# Antibody Fv variants against a phage tail assembly chaperone

The target was the phage XkdN-like tail assembly chaperone protein (TAC) from Bacteroidota.

Target sequence: MNTQISQDQINLWKSKYKDIFKITVEDKVAYLKKPDRKILAAATAASTNNPMKFNEVILLNCWLGGDEEIKTEDSYFLGVSAKINELIEVKQAELEKL

Starting Fv, with heavy chain (HC) and light chain (LC) each numbered sequentially: VH: QVQLQESGPGLVKPSETLSLTCTVSGFSVSDYEVHWVRQAPGKGLEWLGVIFDKGKTNYNTPFTSRLTISVDTSKNQFSLKLSSVTAADTAVYYCARLEPNDEDHWGQGTLVTVSS VL: EIVLTQSPDFQSVTPKEKVTITCRASQSVFLQLHWYQQKPDQSPKLLIKHIDELESGIPSRFSGSGSGTDFTLTINSLEAEDAATYYCQQDASYPYTFGQGTKLEIK

Computed backbone of the complex, before any changes:
Amino acid sequence: MNTQISQDQINLWKSKYKDIFKITVEDKVAYLKKPDRKILAAATAASTNNPMKFNEVILLNCWLGGDEEIKTEDSYFLGVSAKINELIEVKQAELEKL
Amino acid sequence: QVQLQESGPGLVKPSETLSLTCTVSGFSVSDYEVHWVRQAPGKGLEWLGVIFDKGKTNYNTPFTSRLTISVDTSKNQFSLKLSSVTAADTAVYYCARLEPNDEDHWGQGTLVTVSS
Amino acid sequence: EIVLTQSPDFQSVTPKEKVTITCRASQSVFLQLHWYQQKPDQSPKLLIKHIDELESGIPSRFSGSGSGTDFTLTINSLEAEDAATYYCQQDASYPYTFGQGTKLEIK
Repeated sequence: MNTQISQDQINLWKSKYKDIFKITVEDKVAYLKKPDRKILAAATAASTNNPMKFNEVILLNCWLGGDEEIKTEDSYFLGVSAKINELIEVKQAELEKL
Repeated sequence: QVQLQESGPGLVKPSETLSLTCTVSGFSVSDYEVHWVRQAPGKGLEWLGVIFDKGKTNYNTPFTSRLTISVDTSKNQFSLKLSSVTAADTAVYYCARLEPNDEDHWGQGTLVTVSS
Repeated sequence: EIVLTQSPDFQSVTPKEKVTITCRASQSVFLQLHWYQQKPDQSPKLLIKHIDELESGIPSRFSGSGSGTDFTLTINSLEAEDAATYYCQQDASYPYTFGQGTKLEIK
């Protein structure tokens, strides 16, 4: 009954998507793909009056598989939310006035 | 290749239980959630429910008292049971992976007629 | 429950014309709005996902647009093979819901 996502499935996702992430909250696991700018824009727009909507939009649109409780139960959702920003890669930039 | 195929009796009597099987290949039932959707003749699509990879379910509200979706990992199969059927339950029944974030796959559907 | 309302219910169209089908959600579905095509005696086929992303193998005459609660499916130059019923679908929250469908016929 309680089964893990198979390594074969994980390998299939890795062959299809450049970056795959696993987030673990206690005994629950979520497998996510990397958010793109469209997803980030939608999450930003959704978060205007409710910051938690940012994480919800990211989670819904990047979700590949895992334990449903991460999406539906507040304590697990909040746990995953603490790691959502780490999916967003930001290169450091320098500004120089000429 | 991912395939899903529904099977079961095409004719069910009123008040009895509708029972269907979804046989899958190309993936393990332990890796993916599977959804059931039905369509009455000439009508639109109606989402019935989902079973998750660990056996939890979520049913559409009108069906919570009559619907059971289950999984048999040893047979790589999903099942649907709908109790106390009436003519309103006559429909084509689909099992599907509804995964727009990844891949969307539907069975061919099977017609179940509830006839008094 | 999120109700999706499509318009029109039925449309009879000449080949090569532009077709527009709308879908209105009772609350925001963010990006979680998808379009399906269903031909007679066939399973639904995913056409457009996440508002505007064409599924692999779908002709470029199909496009999607919209945001929040108001969405549009467009067929820019209708082909005879596009005669089908079209459904919008949301997976933003359970229960998943479909629009009532738009039947498209070719004159």

Every structure and binding outcome below was a computational prediction, and none came from an assay.

## Charged and polar contacts of both chains

With LC Leu31→Gln, Glu53→Asp and Tyr94→Trp, the binder was predicted to hold the target far less firmly than the starting design, which remained the incumbent. LC Leu31 had rested against target Lys38, Ile39, Ala42 and Asn61, LC Glu53 had formed a salt bridge with target Lys38, and LC Tyr94 had only grazed the surface. The mutant could not be placed reliably. A polar glutamine on a largely aliphatic patch was a plausible cost, but no substitution could be singled out.

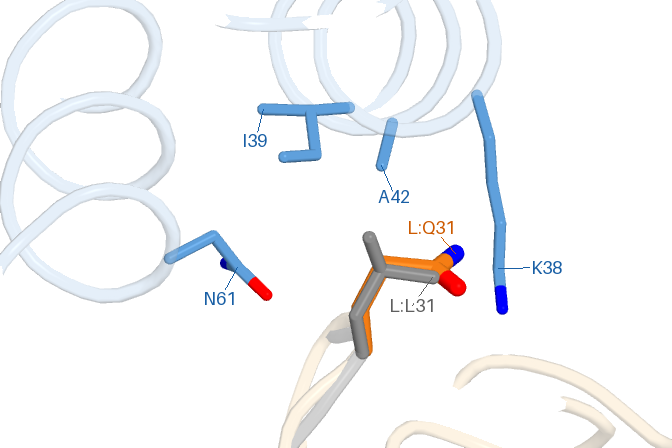
LC Leu31→Gln is overlaid on the incumbent's pose, with the old side chain gray, the new one orange, and target Lys38, Ile39, Ala42 and Asn61 blue. The close-ups each come from a single predicted structure, whose polar contacts are dashed; some don't hold up in repeat predictions, and the text doesn't count them.

The HC Asp31→Ser mutant's computed affinity for the target decreased. The aspartate had hydrogen-bonded to both the backbone and side chain of target Ser6 while lying against target Gln9. No dependable pose emerged for serine, which was probably too short to replace the carboxylate.

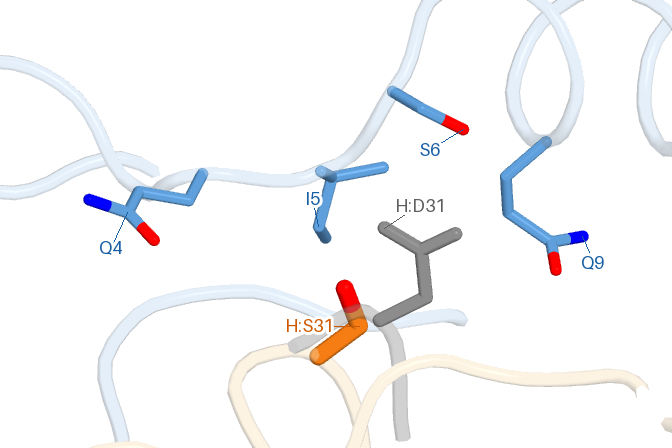
HC Asp31→Ser is shown beside target Gln4, Ile5, Ser6 and Gln9.

The takeaway for HC Lys56→Glu was that predicted binding deteriorated sharply. The lysine had lain along target Glu69 and formed a salt bridge with it. The mutant's placement was uncertain, but reversing the charge presumably turned that attraction into repulsion.

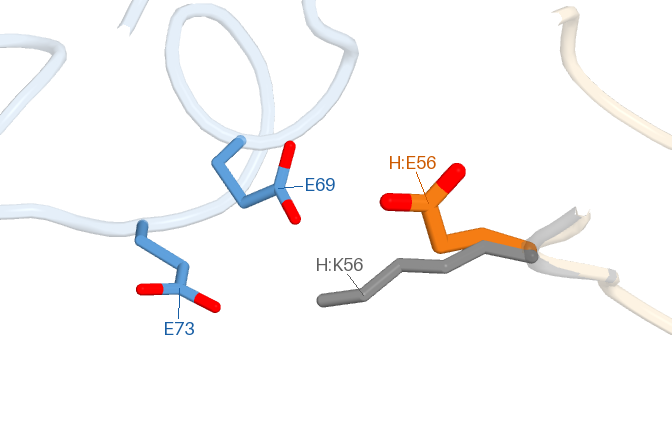
HC Lys56→Glu is overlaid on the incumbent's pose near target Glu69 and Glu73.

Against the target, HC Asn101→Thr made for a far worse binder in the prediction. The asparagine's backbone had hydrogen-bonded to target Tyr17 and Lys33, and its side chain to the target backbone at Leu60 and Trp63. Threonine yielded no reliable complex, probably because its short, branched side chain could not reproduce the amide's bonds.

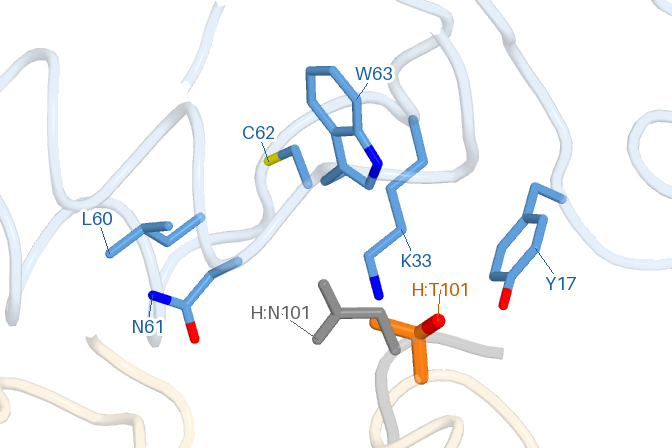
HC Asn101→Thr appears among target Tyr17, Lys33, Leu60, Asn61 and Trp63.

With HC Asp102→Glu, the modelled binder held the target about as firmly, and the incumbent stayed. Aspartate had hydrogen-bonded to target Trp13 and Tyr17 and paired with target Lys16, whereas glutamate kept only the bond to Trp13. Among other shifts, HC Glu103 also lost its salt bridge to target Lys16. These losses cost little, suggesting that charge pairing here was dispensable.

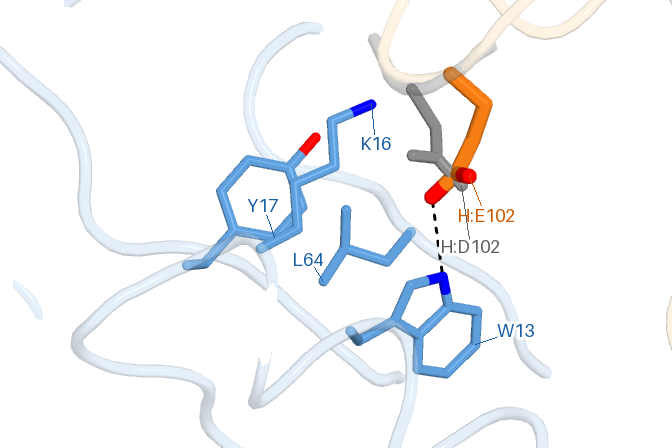
HC Asp102→Glu is shown with target Trp13, Lys16, Tyr17 and Leu64.

## CDR-H1, CDR-H2 and CDR-L1

For the mutant combining HC Gly55→Thr with LC Phe30→Met and Glu53→Asp, predicted affinity decreased steeply. HC Gly55 had just brushed target Met1, LC Phe30 had covered target Ala46, Lys53 and Val57, and LC Glu53 had paired with target Lys38. No trustworthy pose was obtained. A less flexible loop, a missing ring or a shorter acid could each have contributed.

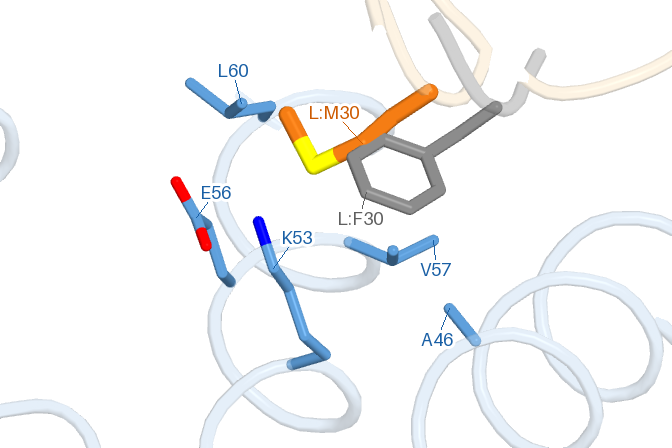
LC Phe30→Met is shown near target Ala46, Lys53, Glu56, Val57 and Leu60.

For HC Lys54→Ser, the takeaway was that computed binding improved, and this mutant became the incumbent. The lysine in CDR-H2 had formed a salt bridge with target Asp67, while serine settled against target Met1 and Asn2. HC Asp53 now bonded to target Thr3 through its side chain instead of its backbone, and HC Lys56 bonded to the backbone of target Met1, although HC Ser30 lost touch with target Thr3. A smaller residue seemed to let the loop fit the target's N-terminus more closely.

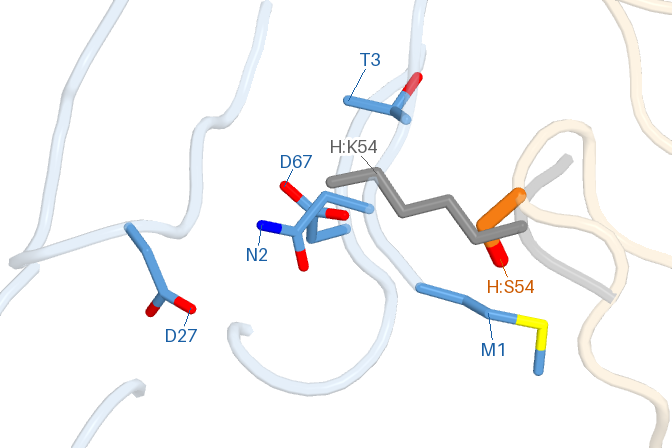
HC Lys54→Ser appears with target Met1, Asn2, Thr3, Asp27 and Asp67.

LC Phe30→Pro made for a much poorer predicted binder. Proline still touched target Ala46 and Val57 but no longer reached target Lys53, and CDR-H2 lost contacts with the target's N-terminus. The broad aromatic face was probably missed, and proline may also have strained CDR-L1.

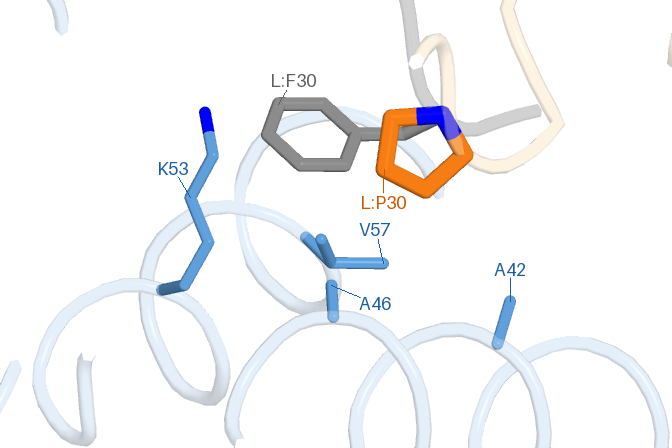
LC Phe30→Pro is shown against target Ala42, Ala46, Lys53 and Val57.

With HC Asp31→Asn, Glu33→His and Gly55→Ala, the binder was expected to hold the target far less firmly. Of these positions, only HC Asp31 had been well engaged, at target Ser6 and Gln9. HC Glu33 had lacked a steady partner, and HC Gly55 had merely skimmed target Met1. The new binding mode was unresolved, and losing the aspartate could not be separated from possible changes in loop shape.

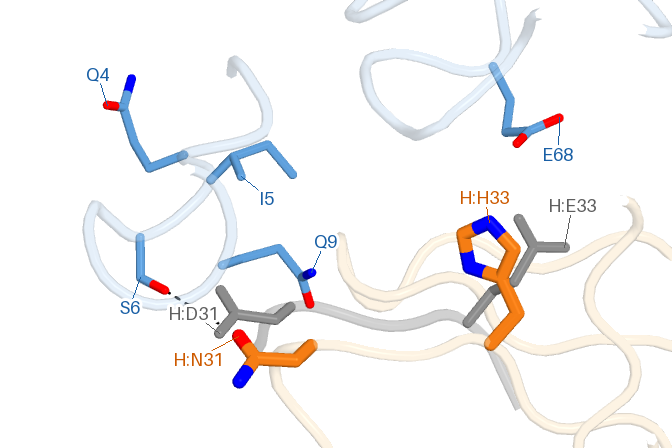
HC Asp31→Asn and Glu33→His appear with target Gln4, Ile5, Ser6, Gln9 and Glu68.

The HC Phe52→Arg mutant's modelled affinity decreased greatly. Phenylalanine had leaned on target Glu68, and arginine kept that contact and added a salt bridge, while HC Lys56 lost its hold on target Met1. The contacts did not readily explain so large a drop. The ring may have supported CDR-H2 in a way that a flexible, charged side chain could not.

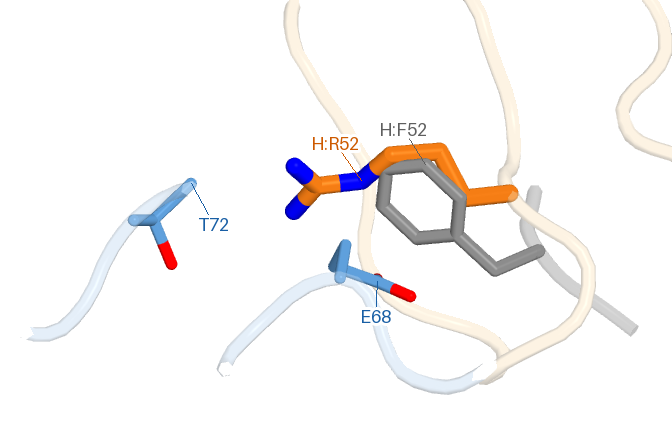
HC Phe52→Arg is shown beside target Glu68 and Thr72.

## The surface around target Leu60 and Asn61

The takeaway for HC Asn101→Tyr together with LC Phe30→Ser and Gln32→Glu was that predicted binding deteriorated severely. HC Asn101 had bonded to the target backbone at Leu60, Asn61 and Trp63. LC Gln32 had touched target Leu60 and bonded to target Asn61, with LC Phe30 covering the neighboring patch. The mutant altered all of these side chains at once and gave no credible pose, so the damage could not be apportioned.

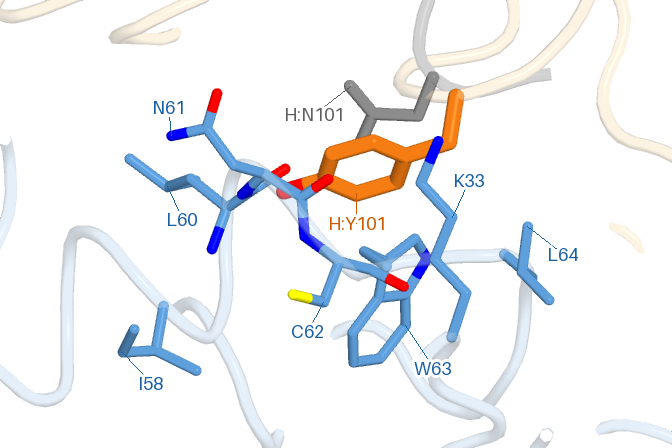
HC Asn101→Tyr is overlaid on the incumbent's pose among target Lys33, Leu60, Asn61 and Trp63.

Against the target, HC Asn101→Trp made for a far worse computed binder. The small amide had sat close enough to hydrogen-bond with the target's main chain. The mutant's pose was unreliable, but the indole was probably both too bulky and unable to make the same bonds.

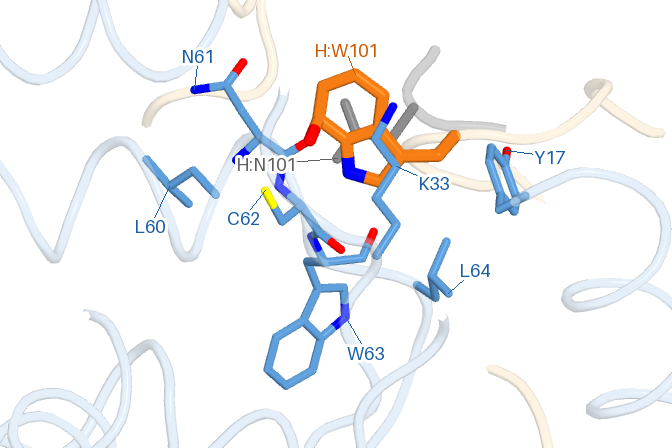
HC Asn101→Trp appears among target Tyr17, Lys33, Leu60, Asn61 and Trp63.

With LC Asp91→Gly, the binder was predicted to hold the target more firmly, and the substitution joined HC Ser54 in the incumbent. The aspartate in CDR-L3 had made no lasting contact, and glycine only grazed target Leu60. Elsewhere, HC Asp53 gained a bond to the backbone of target Gln4. HC Asn101 switched from backbone to side chain in bonding to target Lys33 and released the target backbone at Leu60 and Asn61. The gain was likely indirect, perhaps from removing an unpartnered charge or letting the loop relax.

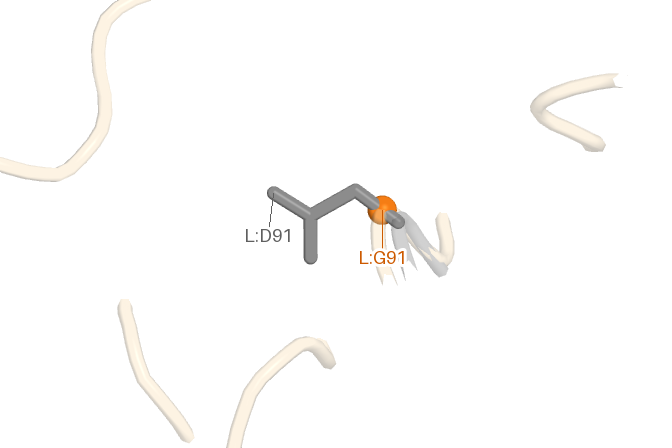
LC Asp91→Gly is shown with no target residue close enough to be drawn.

The HC Asn101→Tyr mutant's predicted affinity, with the substitution now made alone, decreased sharply. In this incumbent, the asparagine side chain had bonded to target Lys33 and the backbone of target Trp63. Tyrosine left the complex poorly defined, as threonine and tryptophan had, which suggested that the site needed the amide's particular shape and bonding pattern.

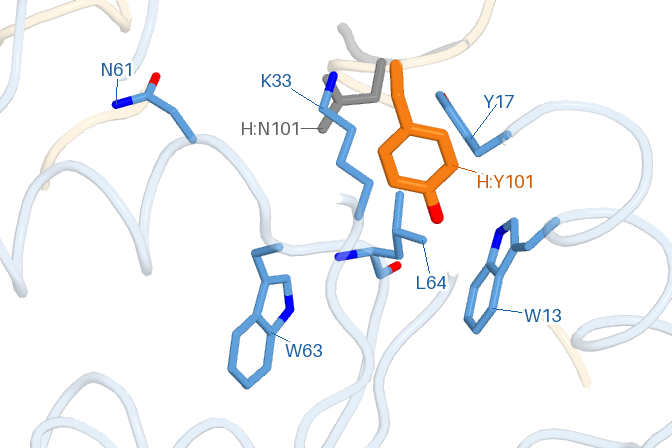
HC Asn101→Tyr is overlaid on the incumbent's pose near target Trp13, Tyr17, Lys33, Asn61 and Trp63.

## Contacts along the target's helices

For HC Asp31→Met, the takeaway was that modelled binding deteriorated greatly. The aspartate had kept its hydrogen bonds to target Ser6 and also bonded through its backbone to target Gln9. No convincing pose was found for methionine, whose thioether is a poor hydrogen-bond acceptor. Together with the serine result, this pointed to a preference for the carboxylate.

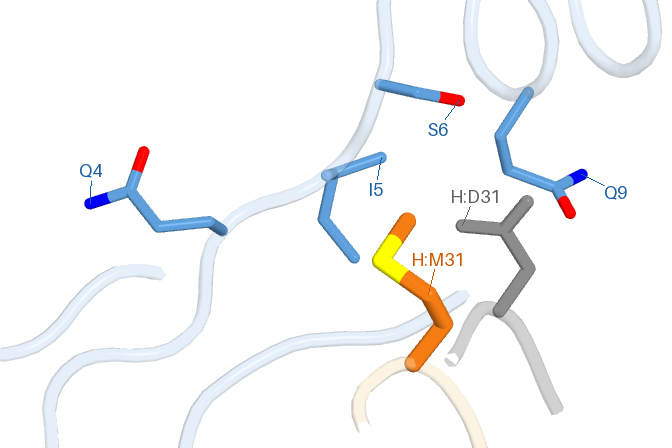
HC Asp31→Met is shown beside target Gln4, Ile5, Ser6 and Gln9.

HC Ser54→Gly with LC Leu31→Glu and Asp52→Glu made for a much worse predicted binder. HC Ser54 had touched target Asn2, LC Leu31 had nestled against the patch around target Ile39 and Ala42, and LC Asp52 had paired with target Lys38. Burying a charge in place of leucine was a likely liability, but the mutant could not be positioned with confidence and the effect was not isolated.

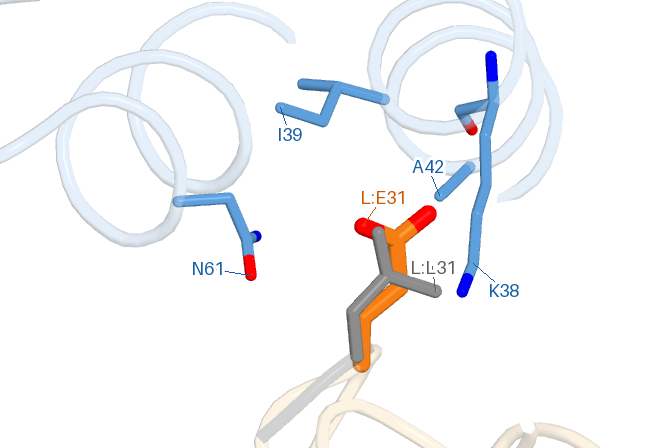
LC Leu31→Glu is overlaid on the incumbent's pose beside target Lys38, Ile39, Ala42 and Asn61.

With HC Asp102→Trp, HC Glu103→Asp and LC Phe30→Tyr, the binder was predicted to hold the target more firmly, and all were carried forward. At HC position 102, a salt bridge to target Lys16 gave way to an indole spread across target Leu12, Trp13, Lys16 and Tyr17, plus a backbone hydrogen bond to that lysine. LC Tyr30 kept the ring's contacts with target Ala46 and Val57 and added a hydrogen bond to target Lys53. HC position 103 had no steady partner before or after, while HC Asn101 traded its bond to target Lys33 for one to the backbone of target Leu60. Broader nonpolar burial and the new hydroxyl could both have helped, but neither was tested alone.

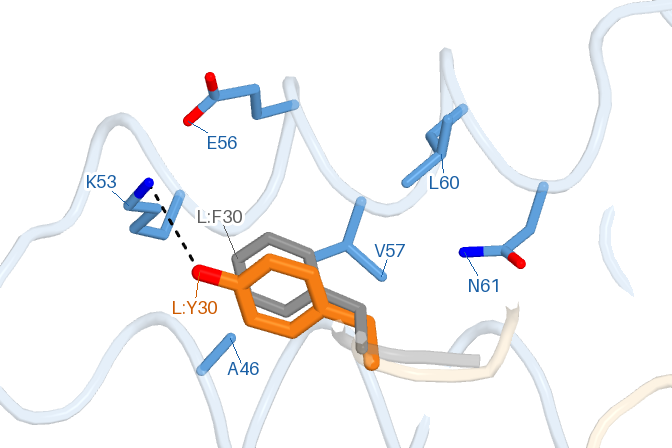
LC Phe30→Tyr is shown near target Ala46, Lys53, Glu56, Val57, Leu60 and Asn61.

## The whole interface

The best design overall carried HC Lys54→Ser, Asp102→Trp and Glu103→Asp with LC Phe30→Tyr and Asp91→Gly. It was predicted to bind far better than the start, and its interface was modelled with confidence.

Final Fv: VH: QVQLQESGPGLVKPSETLSLTCTVSGFSVSDYEVHWVRQAPGKGLEWLGVIFDSGKTNYNTPFTSRLTISVDTSKNQFSLKLSSVTAADTAVYYCARLEPNWDDHWGQGTLVTVSS VL: EIVLTQSPDFQSVTPKEKVTITCRASQSVYLQLHWYQQKPDQSPKLLIKHIDELESGIPSRFSGSGSGTDFTLTINSLEAEDAATYYCQQGASYPYTFGQGTKLEIK

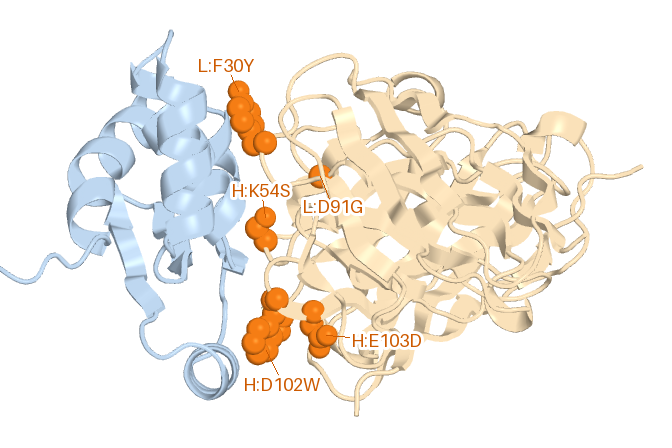
The final complex is shown with the target pale blue, the binder pale orange, and the side chains that differ from the start as orange spheres.

The predictions favored precise polar anchors: asparagine at HC 101 against the target backbone around Leu60 and Trp63, aspartate at HC 31 for target Ser6, and lysine at HC 56 opposite target Glu69. They also favored aromatic rings at HC 52, against target Glu68, and at LC 30, over target Ala46 and Val57. Small residues did better at HC 54 and LC 91, where serine and glycine replaced charged side chains.

Other preferences rested only on combined substitutions. These were tryptophan at HC 102 on the patch around target Trp13 and Tyr17, leucine at LC 31 on target Ile39 and Ala42, glutamine at LC 32 for target Asn61, and the original acids at LC 52 and 53 beside target Lys38.

The predictions argued against replacing HC Asn101 or Asp31, reversing the charge at HC 56, or putting proline at LC 30. Nor did they reward salt bridges for their own sake: giving one up at HC 54 improved predicted binding, while gaining one at the expense of the HC Phe52 ring greatly weakened it.